Q: The target is the Pathogenicity locus protein from Bacillaceae: MAVFQEAPSIGPSLAEKIVNDLEIYDLNTMKNKKGGELFDQLEKQLGVWTDPCVEDQIRCLIYYANNPQSRKRWFDFTQERKAYRIKYGYPDSRPAKAWYEINES

The starting nanobody, numbered sequentially along its chain: EVQLVESGGGLVQPGGSLRLSCAASDYIFSNYIVGWYRQAPGKGREFVAAINPDDSTYYADSVKGRFTISRDNSKNTVYLQMNSLRAEDTAVYYCAAIDPVKQRPDYWGQGTQVTVSS

Modelled complex:
């Protein structure tokens, strides 16, 4: 998925999910998205507890869309994400098992 | 560039300790969860431990309380402190770059042998 290739900390797997599962096709559309909401939508579609660092990647992409010269990386958004989740939590329907717990069977 | 280099394996008696290191390239450290898997003779690779950039840690039940994973962002390095080692810990230990979206390792180090024997 070349659509977000210039953005920092965005690999092909996340880019593919943003296009295919979230139906977002360009940086202009990303500018107005909220990272926590996109993460919750993506996690619901994946069906497994998804690592919080994926939310940090999404937040990094949104920031890059608004600041194209940014060199910030996904871990620069960890504190913002933690503050958001302290205030708002996660959906009650959040999957309980992590990807590594499901693959252990 | 993609690089994962393990070190610190060796032979140790039961009850002993070892510390493994995994030096990762800047690309790996910036885009992936870094963790450890192990493979005992005749078995598949199994998850051991992982640490996120926010220092959240995950452990297999078989190692909880004995192994501690940590990271040093200034050195792009992840450590696995292994205490109270047992014969069942004997394995090749692999550093892995785990894609959090695919939910599986994309890249592996070469492995470092840990042998726990009397």
């Amino acid at each position: 998925m070349a659509v977000f290739q210039e953005a920092p900390s965005i690999g092909p797997s996340l880019a593919e999910k943003i296009v295919n599962d979230l139906e977002i096709y360009d940086l202009n559309t990303m500018k107005n998205k909220k990272g926590g909401e996109l993460f919750d939508q993506l996690e619901k579609q994946l069906g497994v507890w998804t690592d919080p660092c994926v939310e940090d990647q999404i937040r990094c992409l949104i920031y890059y869309a608004n600041n194209p010269q940014s060199r910030k990386r996904w871990f620069d958004f960890t504190q913002e994400r933690k503050a958001y989740r302290i205030k708002y939590g996660y959906p009650d329907s959040r999957p309980a098992k992590a990807w590594y717990e499901i693959n252990e069977s | 560039e993609v690089q994962l280099v393990e070190s610190g394996g060796g032979l140790v008696q039961p009850g002993g300790s070892l510390r493994l290191s995994c030096a990762a390239s800047d690309y790996i450290f910036s885009n992936y969860i870094v963790g450890w898997y192990r493979q005992a003779p005749g078995k598949g690779r199994e998850f051991v431990a992982a640490i996120n950039p926010d220092d959240s840690t995950y452990y297999a039940d078989s190692v909880k309380g004995r192994f501690t994973i940590s990271r040093d962002n200034s050195k792009n390095t992840v450590y696995l402190q292994m205490n109270s080692l047992r014969a069942e810990d004997t394995a090749v230990y692999y550093c892995a770059a785990i894609d959090p979206v695919k939910q599986r390792p994309d890249y592996w180090g070469q492995g470092t042998q840990v042998t726990v024997s009397s």

A: All structures and binding effects here are computed rather than measured, and may be mistaken.

Q: What does changing the binder's Ser30 to Glu do?

A: Predicted binding stays about the same. This CDR1 residue trades a hydrogen bond to the target's Arg73 for a salt bridge and keeps its backbone bond to Trp74. The charges suit each other but bring no clear gain, so Ser30 stays.

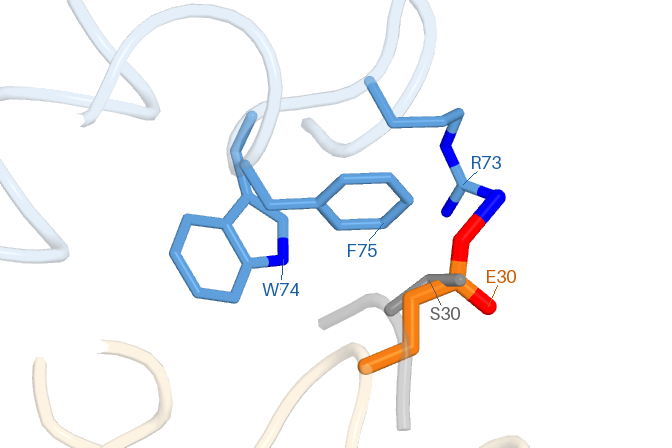
Ser30 to Glu near the target's Arg73, Trp74 and Phe75, with the old side chain gray, the new one orange and target residues blue. Only one of the repeated predictions is pictured each time, with dashes for its possible hydrogen bonds; the text goes by what most predictions agree on, which may be fewer bonds.

Q: And Tyr58 to Leu, in CDR2?

A: This mutant is also expected to bind about as well. Leucine still touches the target's Tyr100 but gives up tyrosine's contact with Trp49 and hydrogen bond to Asp51. New CDR1 contacts may compensate. The working design keeps Tyr58.

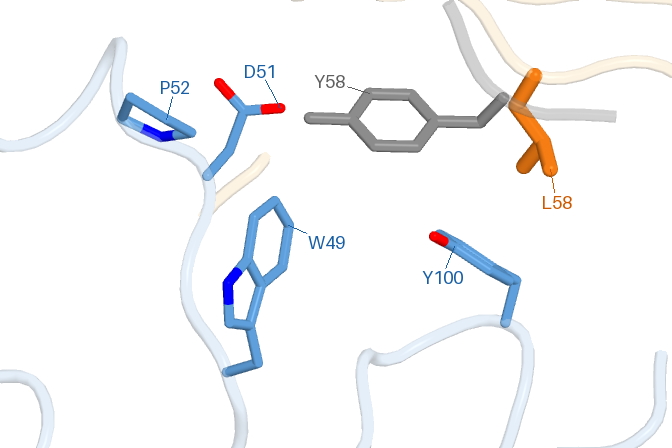
Tyr58 to Leu beside the target's Trp49, Asp51 and Tyr100.

Q: What about Phe29 to Tyr, in CDR1?

A: It makes no real difference to predicted binding and is not kept. Neither ring has a lasting contact with the target, so the added hydroxyl seems to have nothing to engage.

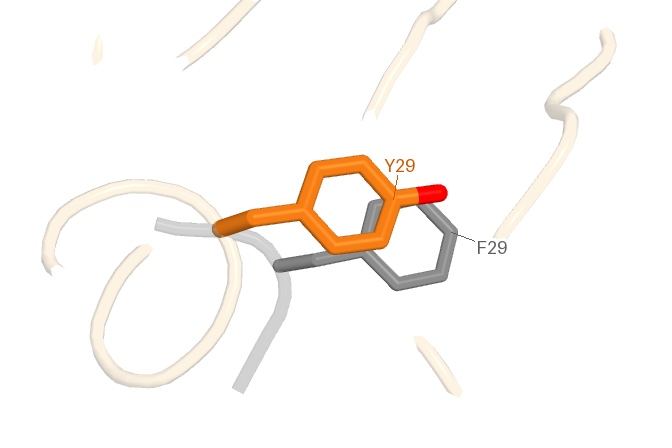
Phe29 to Tyr, with no target residue near enough to draw.

Q: Suppose Asn31 to Ser in CDR1 comes with Lys102 to Leu in CDR3?

A: The pair is predicted to bind better and enters the working design. Asn31 only grazes the target, whereas Ser31 makes a backbone hydrogen bond to its Gln57. Leu102 rests against the target's Ser13 as lysine does, without the positive charge. The binder's Ser30 also gains a backbone bond to the target's Ser9. Either change could be responsible.

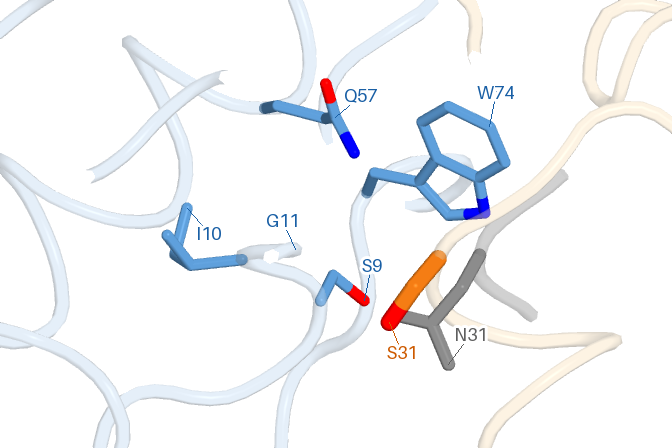
Asn31 to Ser near the target's Ser9, Gln57 and Trp74.

Q: How about Tyr27 to Asn in CDR1, with Ala50 to Asp in CDR2?

A: Predicted binding is far worse, and both are dropped. The mutant has no reliable placement on the target. Tyr27 only brushes the target's Gly11 and Pro12, but Ala50 lies against its Trp99. Burying a charge beside that ring could be costly, though the two changes cannot be separated.

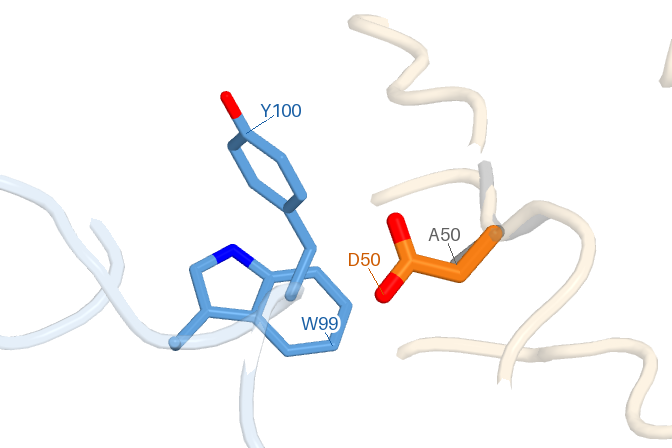
Ala50 to Asp, overlaid on the earlier pose, by the target's Trp99 and Tyr100.

Q: And Ser31 to Thr, with Ile98 to Pro in CDR3?

A: This mutant is predicted to bind much worse, again with an uncertain pose, so neither is kept. In the working design, Ser31 bonds to the target's Gln57 and Ile98 leans on its Trp99. Threonine's extra methyl might crowd the first site, or proline might distort CDR3.

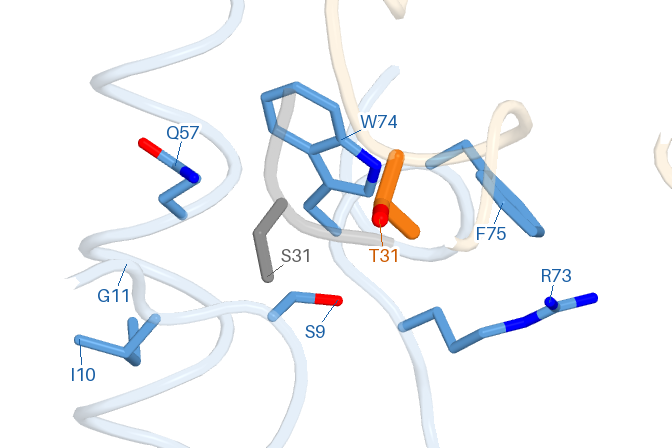
Ser31 to Thr, overlaid on the earlier pose, near the target's Ser9, Gln57 and Trp74.

Q: What happens with Ser30 to Ile and Leu102 to Tyr?

A: They are expected to bind far worse and are set aside. Tyr102 keeps the contact with the target's Ser13, reaches Lys17 and hydrogen-bonds to Glu16. However, Ile30 lacks serine's backbone bonds to the target's Ser9 and Trp74, and the binder's Asn52 and Asp54 leave the target's Cys53. Those losses may outweigh the gains, though neither change can be singled out.

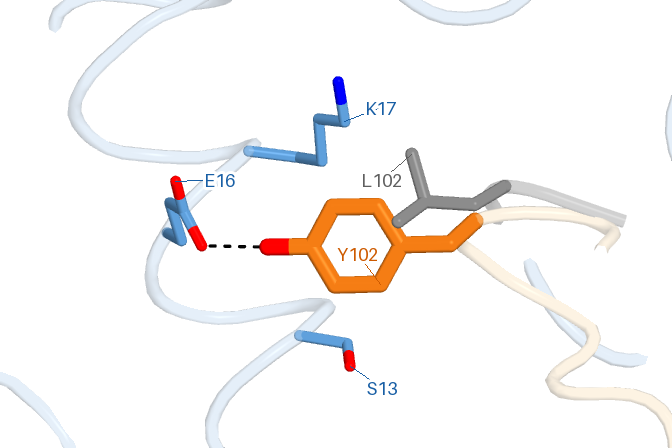
Leu102 to Tyr beside the target's Ser13, Glu16 and Lys17.

Q: What does Pro100 to Ile do in CDR3?

A: It is predicted to bind far worse, so proline stays. Pro100 sits against the target's Val54 and Trp74, while isoleucine meets Asp51, Cys53 and Val54. The binder shifts, breaking the salt bridge from its Asp26 to the target's Arg73. This pose may depend on proline's compact, rigid ring.

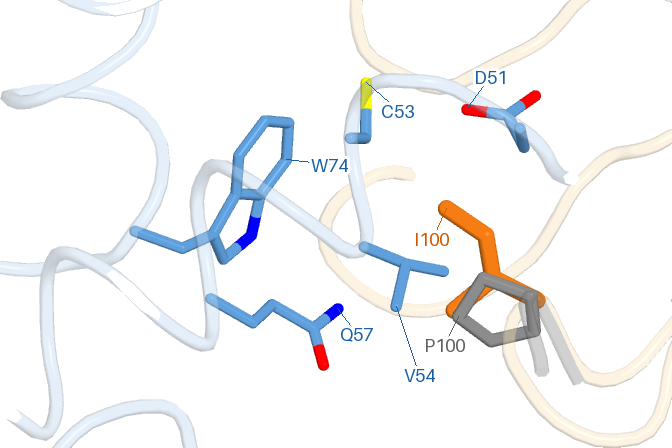
Pro100 to Ile among the target's Asp51, Cys53, Val54 and Trp74.

Q: And Pro100 to Leu?

A: Much worse binding is predicted here too, and the change is discarded. No dependable pose emerges to replace proline's fit against the target's Val54 and Trp74. Like isoleucine, leucine may be too bulky for this arrangement.

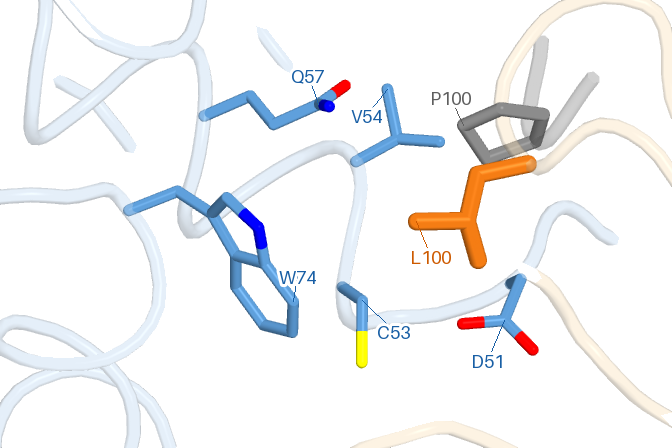
Pro100 to Leu near the target's Cys53, Val54 and Trp74.

Q: What about Ser56 to Tyr, in CDR2?

A: The mutant is predicted to bind far better and becomes the working design. Serine has no consistent partner, but tyrosine reaches the target's Trp49, plausibly giving a broad aromatic contact. The binder repositions: its framework Tyr37 hydrogen-bonds to the target's Trp99, and its Asp54 gains a salt bridge to the target's Lys82. In exchange, CDR1 loses its bonds to the target's Arg73 and Ser9.

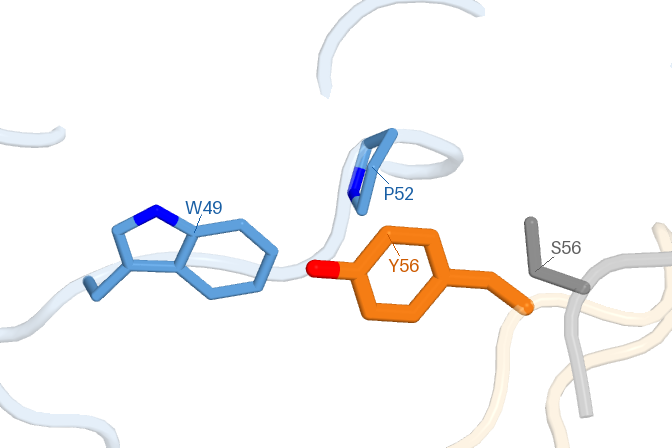
Ser56 to Tyr beside the target's Trp49 and Pro52.

Q: How does Pro53 to Val fare, in CDR2?

A: It is expected to bind worse, so Pro53 remains. Both residues touch the target's Trp74, so the contacts do not explain the loss. Proline may help hold the loop's shape.

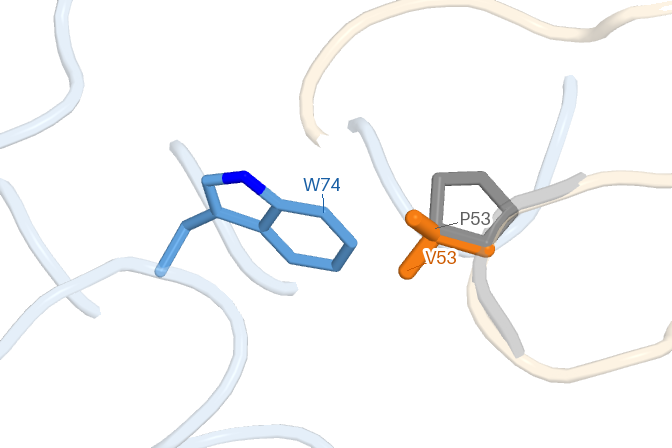
Pro53 to Val next to the target's Trp74.

Q: What if Pro100 to Ile is made with Tyr56 in place?

A: Now it is predicted to bind better, and it is carried forward. Proline touches the target's Cys53 and Val54, whereas isoleucine lies against Asp51. The binder's Gln103 trades its hydrogen bond to the target's Thr50 for bonds to the backbone of Trp49 and Asp51. Only Tyr56 distinguishes this from the earlier isoleucine mutant, so the pose it brings probably accommodates a reshaped CDR3.

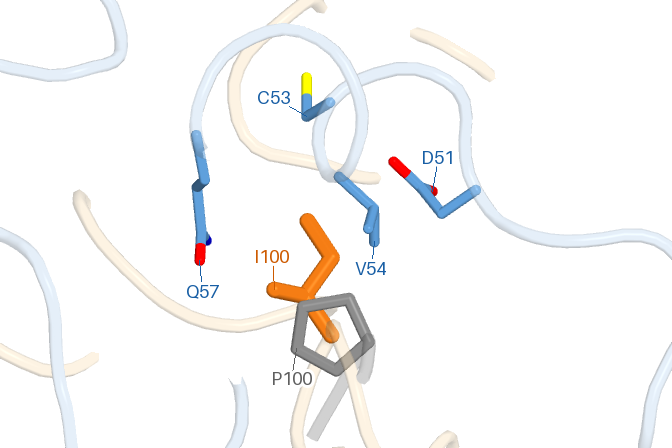
Pro100 to Ile near the target's Asp51, Cys53 and Val54.

Q: And Tyr58 to Ile with Tyr59 to Lys, both in CDR2?

A: Together they are predicted to bind far worse and are not adopted. Ile58 still touches the target's Trp49, Trp99 and Tyr100 but cannot hydrogen-bond to Asp51. Either residue at the binder's position 59 only skims the target's Tyr100. The lost bond may matter in this pose, but leucine at 58 is tolerated in the earlier design, and Lys59 could be to blame.

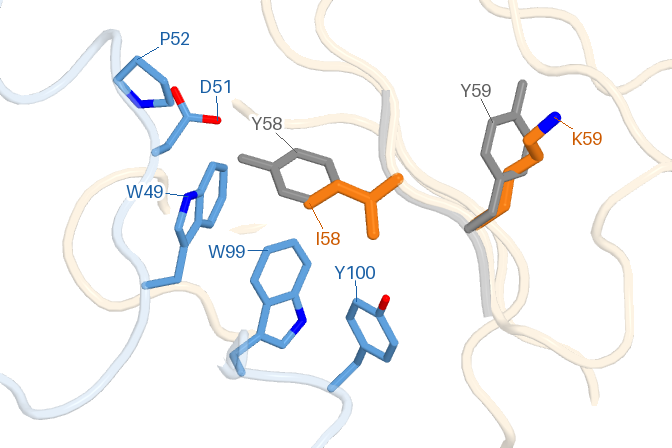
Tyr58 to Ile and Tyr59 to Lys near the target's Trp49, Asp51, Trp99 and Tyr100.

Q: What about Ile100 to Asn with Gln103 to Val, in CDR3?

A: The prediction is far worse binding, so both are rejected. Asn100 adds a hydrogen bond to the target's Asp51. Val103 still touches the target's Trp99 and makes a backbone bond to its Asn103, but lacks glutamine's amide for bonding to the Trp49 and Asp51 backbone. The binder's Tyr37 also loses its bond to Trp99. Disrupting this network is a plausible cause, though Asn100 may contribute.

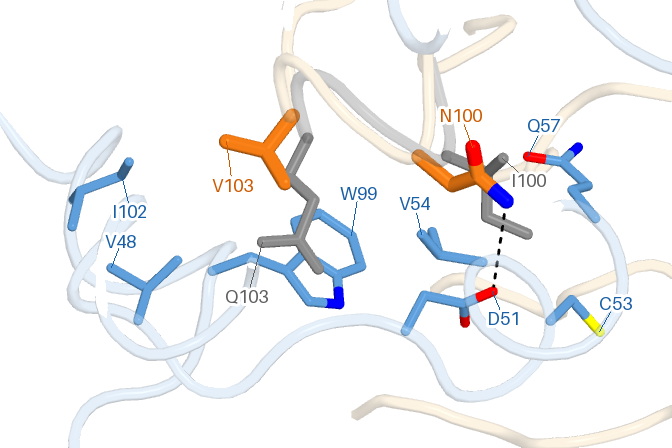
Ile100 to Asn and Gln103 to Val around the target's Asp51, Val54 and Trp99.

Q: And Ile33 to Lys, in CDR1?

A: This one is expected to bind much worse, and isoleucine stays. Ile33 nestles against the target's Asp51 and Trp99. Lysine forms a salt bridge with Asp51, but the binder moves, and its framework Tyr37 and Phe47 lose their hold on the target's Trp99, Phe47 also leaving Tyr100. The charge pair apparently cannot repay the loss of that aromatic patch.

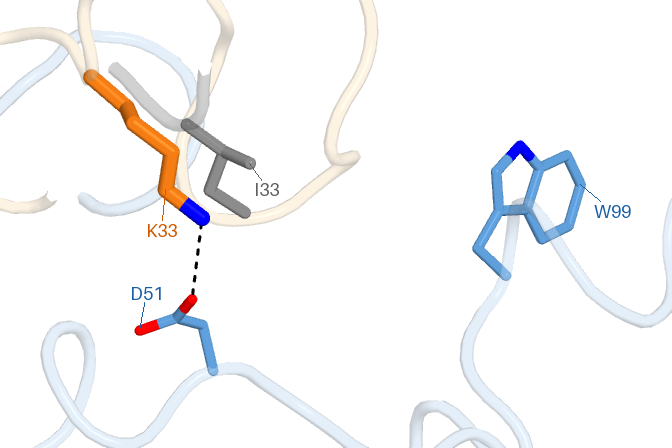
Ile33 to Lys by the target's Asp51 and Trp99.

Q: What does Pro53 to Thr do?

A: Predicted binding is far worse, and the change is not kept. Threonine still touches the target's Trp74, and the binder's Ser30 even gains a backbone bond to it, so contacts offer no explanation. Like valine, threonine lacks proline's backbone constraint, and its hydroxyl may suit the aromatic neighbour even less.

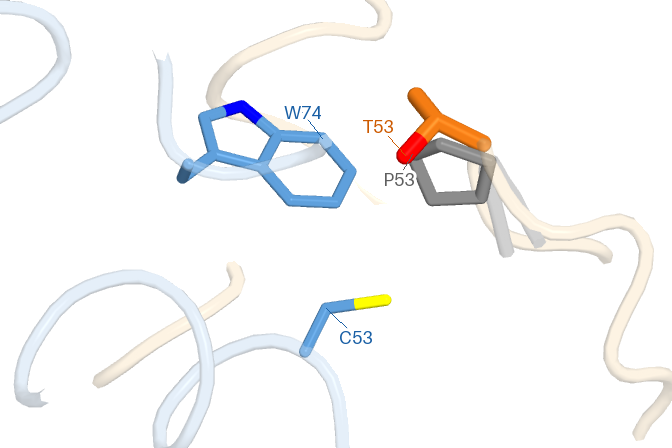
Pro53 to Thr near the target's Cys53 and Trp74.

Q: Which design is best overall?

A: The one carrying Asn31 to Ser, Ser56 to Tyr, Pro100 to Ile and Lys102 to Leu. It is predicted to bind far better than the start, with a confidently modelled interface.

Its sequence: EVQLVESGGGLVQPGGSLRLSCAASDYIFSSYIVGWYRQAPGKGREFVAAINPDDYTYYADSVKGRFTISRDNSKNTVYLQMNSLRAEDTAVYYCAAIDIVLQRPDYWGQGTQVTVSS

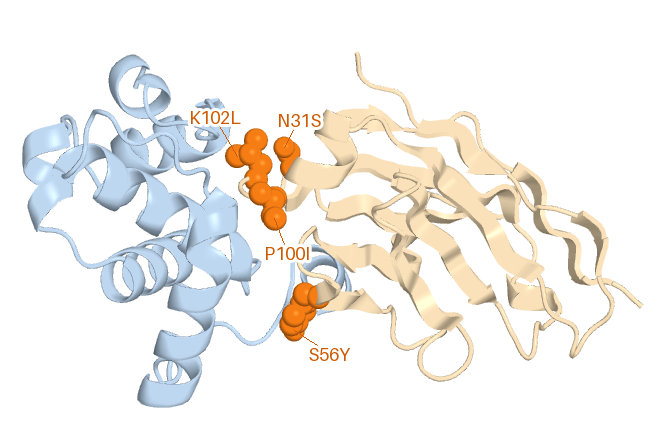
The final complex, with the target pale blue, the binder pale orange and side chains that differ from the start as orange spheres.

Q: What does this target want from a binder?

A: The predictions favor covering its Trp49, Trp99 and Tyr100 with aromatic and hydrophobic side chains. The binder's Tyr56 on Trp49 gives the clearest single gain, and its Ile33, Phe47, Tyr58 and Ile98 cover the rest of that patch.

Around this, they favor well-placed polar groups: the binder's Asn52 and Tyr58 bond to the target's Asp51, its Gln103 to the backbone there, and its Tyr37 to Trp99. An acidic residue at binder position 54 pairs with the target's Arg81 and Lys82, while binder residues 99, 101 and 102 meet the target's Ser13. Proline is preferred at binder position 53, against the target's Trp74, and isoleucine at 100 only once Tyr56 is present.

They argue against lysine at binder position 33 and replacing Pro53 with valine or threonine. Less certainly, because these come in pairs, they argue against a charge at 50, proline at 98 and losing Gln103. A new salt bridge or hydrogen bond is a poor trade if it pulls the binder off the target's aromatic patch.